User: The site on cytochrome b-c1 complex subunit 7 mixes oily and aromatic side chains with charges of both signs. How can an antibody cover the former while accommodating the latter?

Target: MALLRLGNRLWLNFCKSYQASVVSSLNQYGLKYDDIKVEDEDYQKALSRMSPEELQLRARRFKRAFDIDVKRKYLPEDLQKLQQPLEPYATKLIDDAKERRIEREILNTYN

Starting Fv: VH: EVQLQQSGTVLARPGASVKMSCEASGYTYTLYQMHWVKQRPGQGLEWIGAIFPEFGLISYIQKFKGKAKLTAVTSTTSVYMELSSLTNEDSAVYYCTLHPESDAMQYWGQGTLVTVSA VL: EIVLTQSPVTLSVTPGDSVSLSCRASRDVESFLHWFQQTSHESPRLLIKYASESASGIPSRFSGSGSGTDFTLSINSVETEDFGMYFCQQTDYEEYTFGGGTKLEIK

The two are predicted to dock like this:
Amino acid sequence: MALLRLGNRLWLNFCKSYQASVVSSLNQYGLKYDDIKVEDEDYQKALSRMSPEELQLRARRFKRAFDIDVKRKYLPEDLQKLQQPLEPYATKLIDDAKERRIEREILNTYN
Amino acid sequence: EVQLQQSGTVLARPGASVKMSCEASGYTYTLYQMHWVKQRPGQGLEWIGAIFPEFGLISYIQKFKGKAKLTAVTSTTSVYMELSSLTNEDSAVYYCTLHPESDAMQYWGQGTLVTVSA
Amino acid sequence: EIVLTQSPVTLSVTPGDSVSLSCRASRDVESFLHWFQQTSHESPRLLIKYASESASGIPSRFSGSGSGTDFTLSINSVETEDFGMYFCQQTDYEEYTFGGGTKLEIK
């Protein structure tokens, strides 16, 4: 994992190349970016607020990724093209959980 | 030389929990899966589940959901399995086995014997 | 669930004999079938992966063949260290099942 700095042309080119590499890997395994984020406190809260249907789809993506690796075959190219790996499903819930946690922390300092 | 070292024998009472470890030495790649396999005395092998640490992914066979919990330390090749609500049915040898990227269950730990007795 | 049926359950042979062990899958598993050896008091050892590929460090007397539902592990000229249990495993479906095993024992 690399830290990326906006506002530097060299870093912007690195960011684009890194993002393309991450997208390629996600497509090969049929994963979404939200699948591989670090599961911190805010992420765990987001998972607790996801629908059973979304959680089941996430679990099936994980199982498929294991199977792809075991079978020594990436997703077929036509299926890779159909992937939308950067389409968020947890990001809003994570951000909401983070805002609530930060708000609690601020209010506690006034106590 | 890749070696998988598992934690030692566990003697437990019914209803307790046990957490066992598996550490790979000599394996320096980040893409691998760690699988867990149960073998009761005189019985065959039963797949429990796996963890794919690089992606943070975990999968279990349905029978072990809620019974087993897999975790990994992201900066190492150390993986843990916790078994909860132990019964006599959980008395077995538990193997960890490392599945290199795009390969098969090549490396096996020595096994952890769990004995559950009243 | 995919069931792997191994036969025979027990095979008694004399060192030097050549033998074949069978594994039959309840569904087509393509080539995602692996063979393991387990001698007494040891962990399993990968012999053959993907139906026919020899694992690292495995003697050439071990070979695998088959695809789909019928798989065979062959041992040419059994040696004394070969006696023990042999298991097949499929990794085509999410429940990676093992066969019940074949015991190779000295006659």

Expert: Burying nonpolar surface generally helps binding, while burying a charge without a partner is costly. All structures and outcomes here are computed predictions, not measurements. Antibody residues carry HC or LC for the heavy or light chain, and unprefixed residues are the target's. Numbering runs sequentially along each chain.

User: The first step combines HC F55->L, LC Y50->N and LC T91->G. HC F55 rests against Y29, L31 and I36; LC Y50 meets R72 and hydrogen-bonds to the V70 backbone; LC T91 touches V70. Is this enhancing, neutral or detrimental?

Expert: Detrimental, by prediction, so the starting design remains the current lead. The variant cannot be placed reliably on the target. All three side chains shrink, which may cost packing.

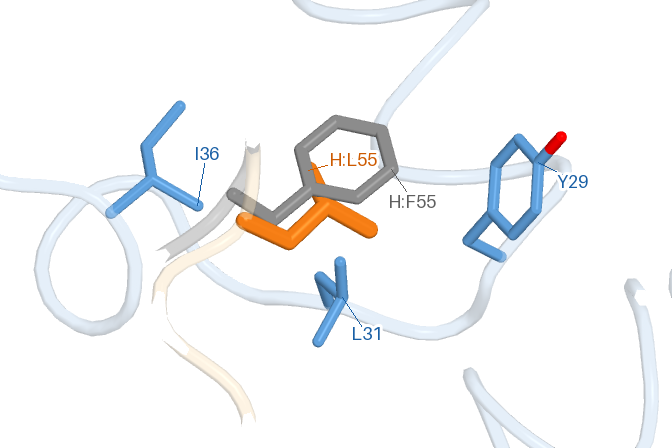
HC F55->L overlaid on the earlier pose near Y29, L31 and I36, with the old side chain gray, the new one orange and target residues blue. Only one of the repeated predictions is pictured each time, with dashes for its possible hydrogen bonds; the text counts only contacts that most of the models share.

User: What's the verdict on HC G56->L with HC H99->N? The glycine grazes E39, and the histidine lies against V70.

Expert: Unfavourable, with weaker predicted binding. The modelled pose is too uncertain to give new contacts. Asparagine may cover V70 less well than a ring does, though the leucine could also be responsible.

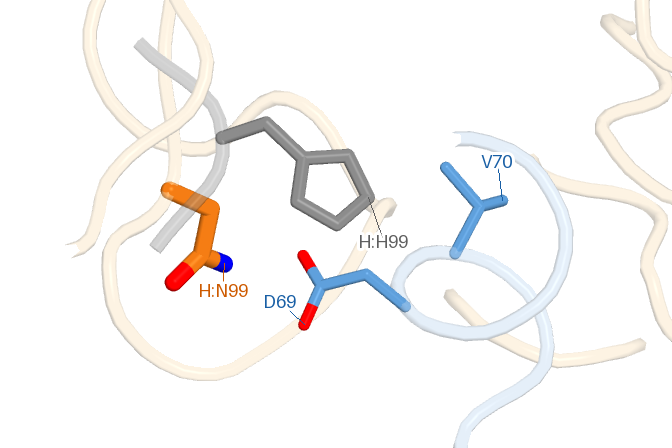
HC H99->N overlaid on the earlier pose beside D69 and V70.

User: HC S102 touches R72 and hydrogen-bonds through its backbone to D69. What's the binding outcome of HC S102->K?

Expert: A large predicted improvement, making this the current lead. Lysine keeps both contacts, forms a salt bridge with D69, lies along D69 and Y74, and hydrogen-bonds to Y29 and the K73 backbone. HC E101 also gains a hydrogen bond to Y29. The long side chain probably delivers its positive charge to a spot where an acid and other acceptors can share it.

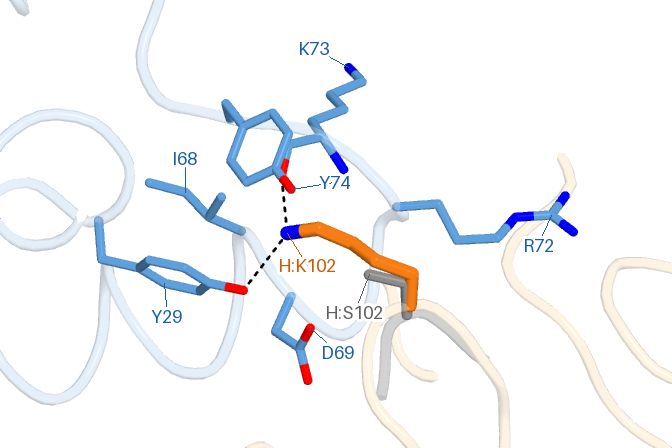
HC S102->K among Y29, D69, R72, K73 and Y74.

User: HC A50 sits against F66. What is the expected effect of HC A50->V?

Expert: It is expected to diminish binding greatly, so alanine stays. Valine still meets F66, but LC T91 loses contact with V70. The space seems too tight for a branched side chain, which may push the surfaces out of fit.

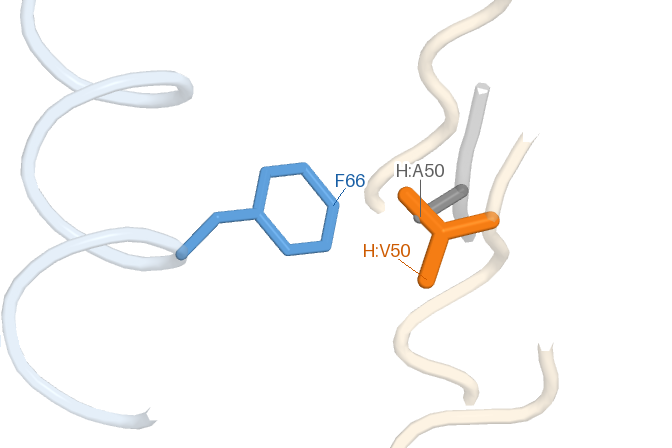
HC A50->V next to F66.

User: Take HC Q33->E, HC K102->T and LC D92->Q. HC Q33 touches F66 and hydrogen-bonds to its backbone and to D69. HC K102 holds its network around D69, and LC D92 makes a salt bridge and a backbone hydrogen bond with K71. Would this variant outcompete the current lead?

Expert: No, it is predicted to lose badly, and no dependable pose emerges. Plausibly it gives up two salt bridges while setting an acid beside D69, but these effects cannot be separated.

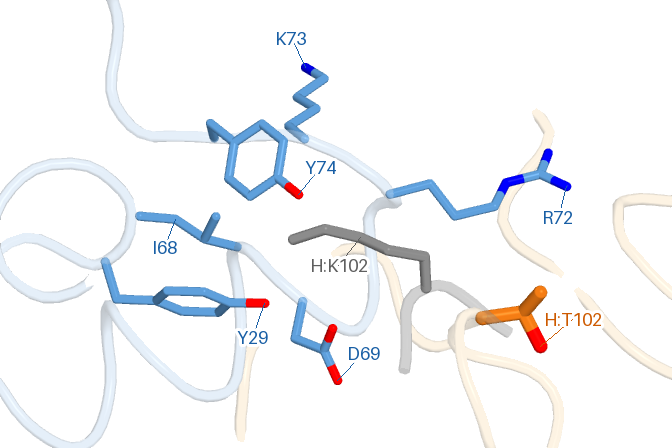
HC K102->T overlaid on the earlier pose near Y29, D69, R72 and Y74.

User: Imagine the current lead with HC L31->F, HC G56->R and LC T91->I. The old residues respectively brush Y29, brush E39 and press on V70. How would affinity compare?

Expert: Predicted affinity is higher, and all three edits carry forward. HC F31 settles against Y29, HC R56 meets V38 and hydrogen-bonds to the I36 backbone, and LC I91 stays on V70. LC Y96 gains hydrogen bonds to K63 and D67, while LC E94 trades its K63 salt bridge for a backbone hydrogen bond. Y29 loses its contacts with HC F52 and HC E101. Fuller coverage of the site may explain the gain, with no single edit shown to be responsible.

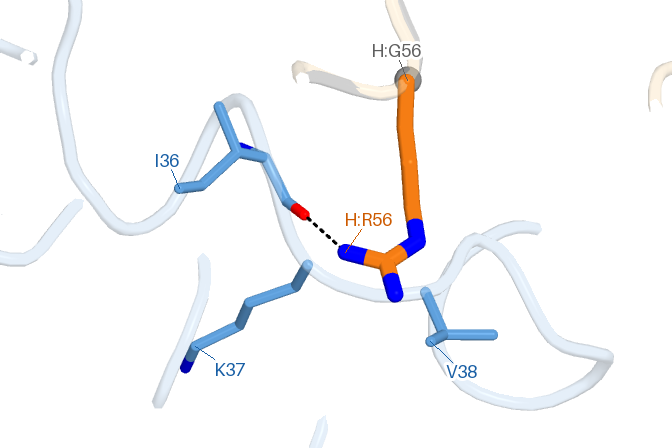
HC G56->R beside I36, K37 and V38.

User: How would you classify HC F55->M with LC D92->G? The phenylalanine spans Y29, L31 and I36, and the aspartate pairs with K71.

Expert: Detrimental to predicted binding, so neither is kept. Methionine reaches only I36, and glycine keeps the backbone bond to K71 without the salt bridge. Hydrogen bonds from HC Q33 to F66, and from LC E94 and LC Y96 to K63, also disappear. Reduced packing and the lost charge pair could both contribute.

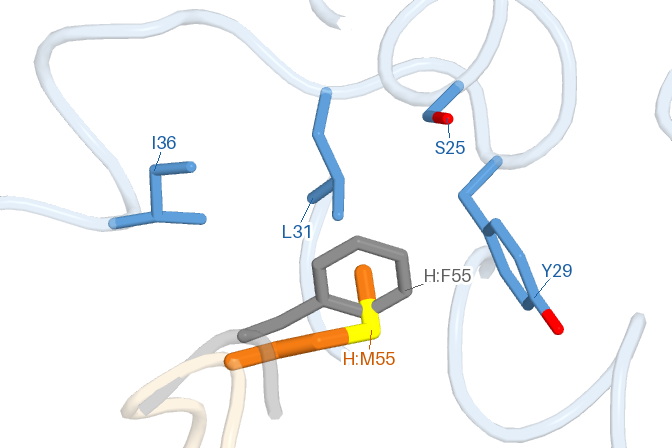
HC F55->M near Y29, L31 and I36.

User: HC L57 nestles among the target's L31, F62 and F66. What's the verdict on HC L57->W?

Expert: Strongly unfavourable, with much weaker modelled binding. Tryptophan keeps F62 and F66 but loses L31. Nearby, HC Q33 loses its bond to F66, HC F52 leaves D69 and HC F55 leaves Y29. New polar contacts with E39, Y29 and K63 do not compensate. The bulky ring probably disturbs its neighbours.

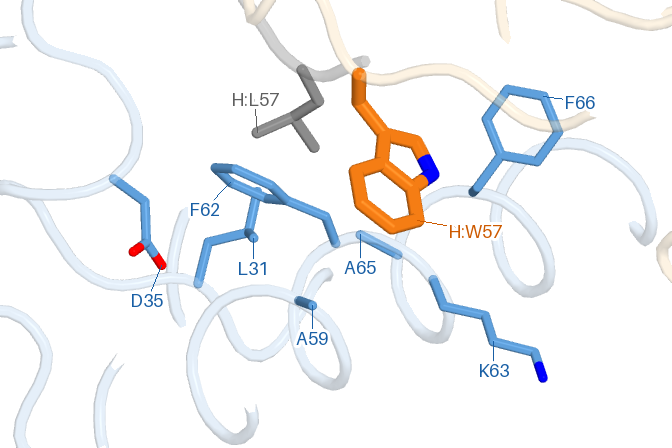
HC L57->W among the target's L31, F62 and F66.

User: What's the outcome of HC L57->I with HC E101->K? The leucine occupies that same nonpolar patch, and the glutamate lies close to D69, another acid.

Expert: A predicted improvement, and both edits join the current lead. Isoleucine touches the same residues as leucine, while lysine only skims Y29, D69 and Y74. Relief of charge repulsion is a likely reason, although a better isoleucine fit cannot be excluded.

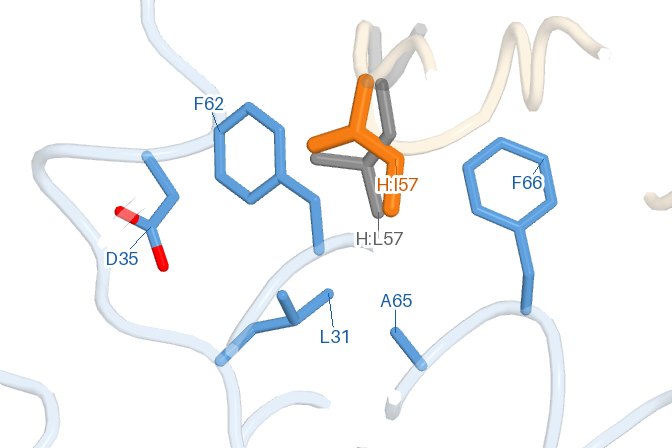
HC L57->I among the target's L31, F62 and F66.

User: HC S59 touches F66. What effect is expected from HC S59->D?

Expert: Essentially no effect on binding is expected, so serine stays. Aspartate keeps F66 and adds packing and a salt bridge with K63. LC E94 also comes against K63, but LC Y96 loses its hydrogen bond there. The new charge pair may simply replace an existing interaction.

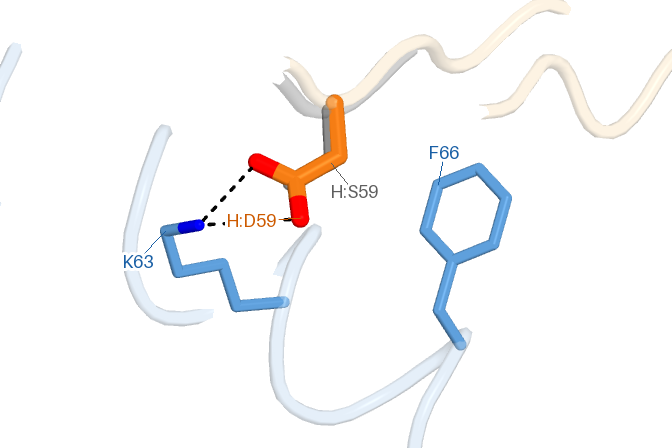
HC S59->D beside K63 and F66.

User: Would a variant with HC S59->G, HC K102->R and LC D92->E outcompete the current lead? The serine touches F66, the lysine links Y29, D69 and the R72 to Y74 loop, and the aspartate pairs with K71.

Expert: No, it is predicted to fall far behind. Glycine hardly reaches F66. Arginine holds the loop and the backbone bond to D69, but lacks the D69 salt bridge and Y29 hydrogen bond. Glutamate keeps the polar links to K71 without the packing. Preserving charge apparently does not preserve fit, though the glycine may share the blame.

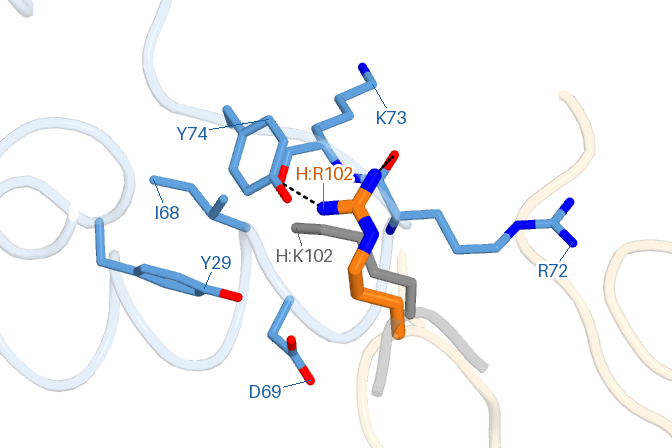
HC K102->R among Y29, D69, R72, K73 and Y74.

User: Imagine HC R56->G with HC I57->L, restoring two starting residues. The arginine contacts I36 and V38, and the isoleucine L31, F62 and F66. How would affinity compare?

Expert: Computed affinity is lower than the current lead's. Glycine merely grazes E39, whereas leucine keeps isoleucine's partners. That points to the lost arginine contacts, without isolating them.

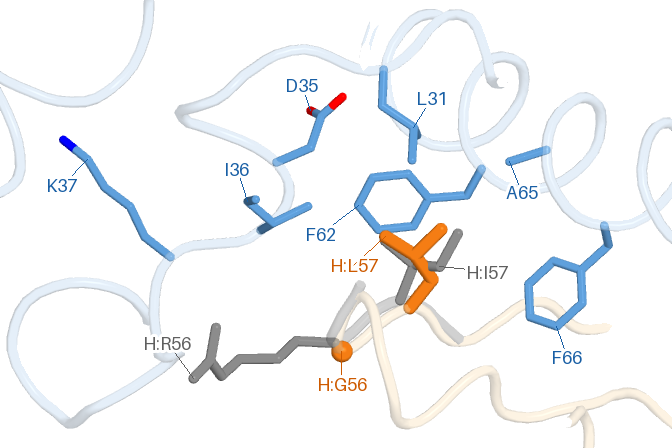
HC I57->L and HC R56->G near the target's L31, I36, F62 and F66.

User: Classify the step combining HC F55->L, HC H99->Y and LC Y96->K. HC F55 covers Y29, L31 and I36. The other two touch V70, and LC Y96 also hydrogen-bonds to K63 and D67.

Expert: Severely detrimental in the prediction. Leucine retains only L31, tyrosine still meets V70, and lysine scarcely reaches D67 or V70. HC K102 loses its backbone bond to D69, and LC E94 exchanges its backbone bond to K63 for packing and a salt bridge. Thinner coverage of two nonpolar patches, along with the lost hydrogen bonds, is a plausible cause.

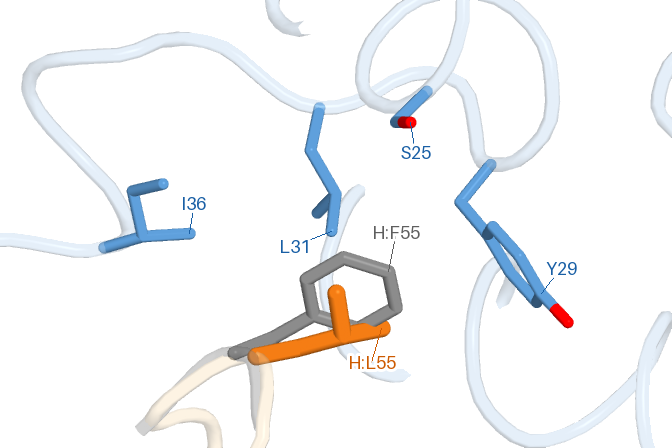
HC F55->L near Y29, L31 and I36.

User: HC F52 lies against F66 and D69. What's the verdict on HC F52->V?

Expert: Very unfavourable, with far weaker predicted binding. Valine keeps only F66. HC F31 and HC F55 both lose Y29, and HC Q33 loses its bond to the F66 backbone, although HC R56 picks up E39. The ring probably supports the surrounding contacts as well as making its own.

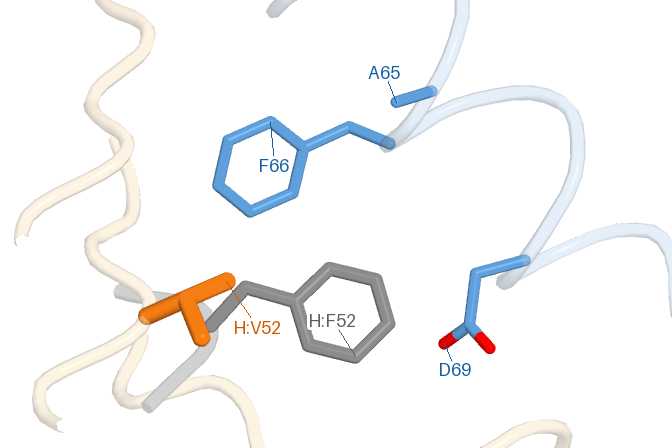
HC F52->V beside A65, F66 and D69.

User: What's the outcome of HC I58->Y with LC Y96->T? HC I58 has only marginal contact with F62 and F66, while LC Y96 engages K63, D67 and V70.

Expert: No meaningful shift is predicted, so the current lead stands. HC Y58 hydrogen-bonds to E39 and R58 and rests on E39 and F62. LC T96 makes no lasting contact, and LC D92 loses its polar links to K71. HC K102 exchanges its Y29 bond for added contact with D69 and R72, while LC K49 nears the like-charged R72. Heavy-chain gains may offset light-chain losses.

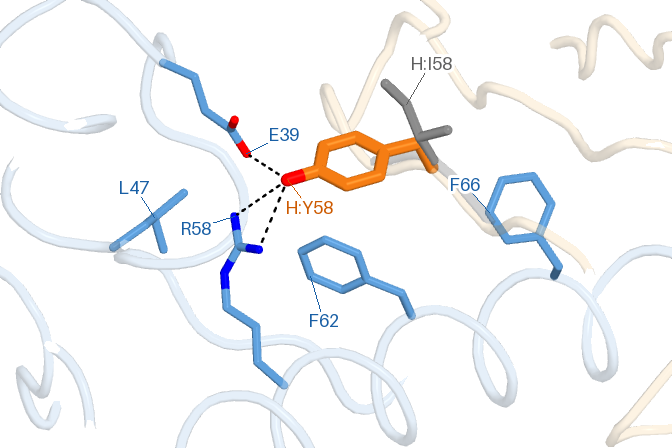
HC I58->Y near the target's E39, R58, F62 and F66.

User: Which design comes out best, and what does this target want?

Expert: The best carries HC L31->F, HC G56->R, HC L57->I, HC E101->K, HC S102->K and LC T91->I. It is predicted to bind far better than the start, with a confidently modelled interface.

Final Fv: VH: EVQLQQSGTVLARPGASVKMSCEASGYTYTFYQMHWVKQRPGQGLEWIGAIFPEFRIISYIQKFKGKAKLTAVTSTTSVYMELSSLTNEDSAVYYCTLHPKKDAMQYWGQGTLVTVSA VL: EIVLTQSPVTLSVTPGDSVSLSCRASRDVESFLHWFQQTSHESPRLLIKYASESASGIPSRFSGSGSGTDFTLSINSVETEDFGMYFCQQIDYEEYTFGGGTKLEIK

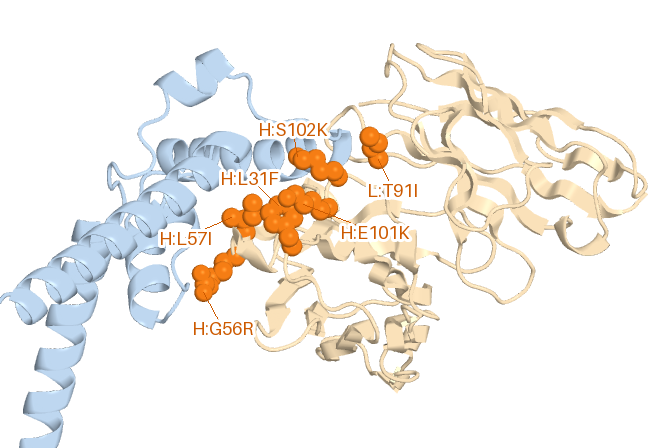
The whole final complex, with the target pale blue, the binder pale orange and side chains that differ from the start as orange spheres.

Around D69, the predictions favour lysine at HC 102, the only gain shown by a lone edit, alongside a neutral hydrogen-bonding HC Q33 and probably no acid at HC 101. Around F66, they favour a small HC A50, an aromatic HC F52 and a medium aliphatic residue at HC 57.

Evidence from combined edits supports rings at HC 31 and HC 55 against Y29, arginine at HC 56 reaching the I36 backbone, and LC D92 paired with K71. V70 is surrounded by HC H99, LC Y50, LC I91 and LC Y96, although threonine can replace the last when accompanied by HC Y58.

The predictions argue against adding bulk at HC 50 or HC 57, removing the rings at HC 52 or HC 55, and assuming that a conserved charge or an extra salt bridge is enough without the fit to match.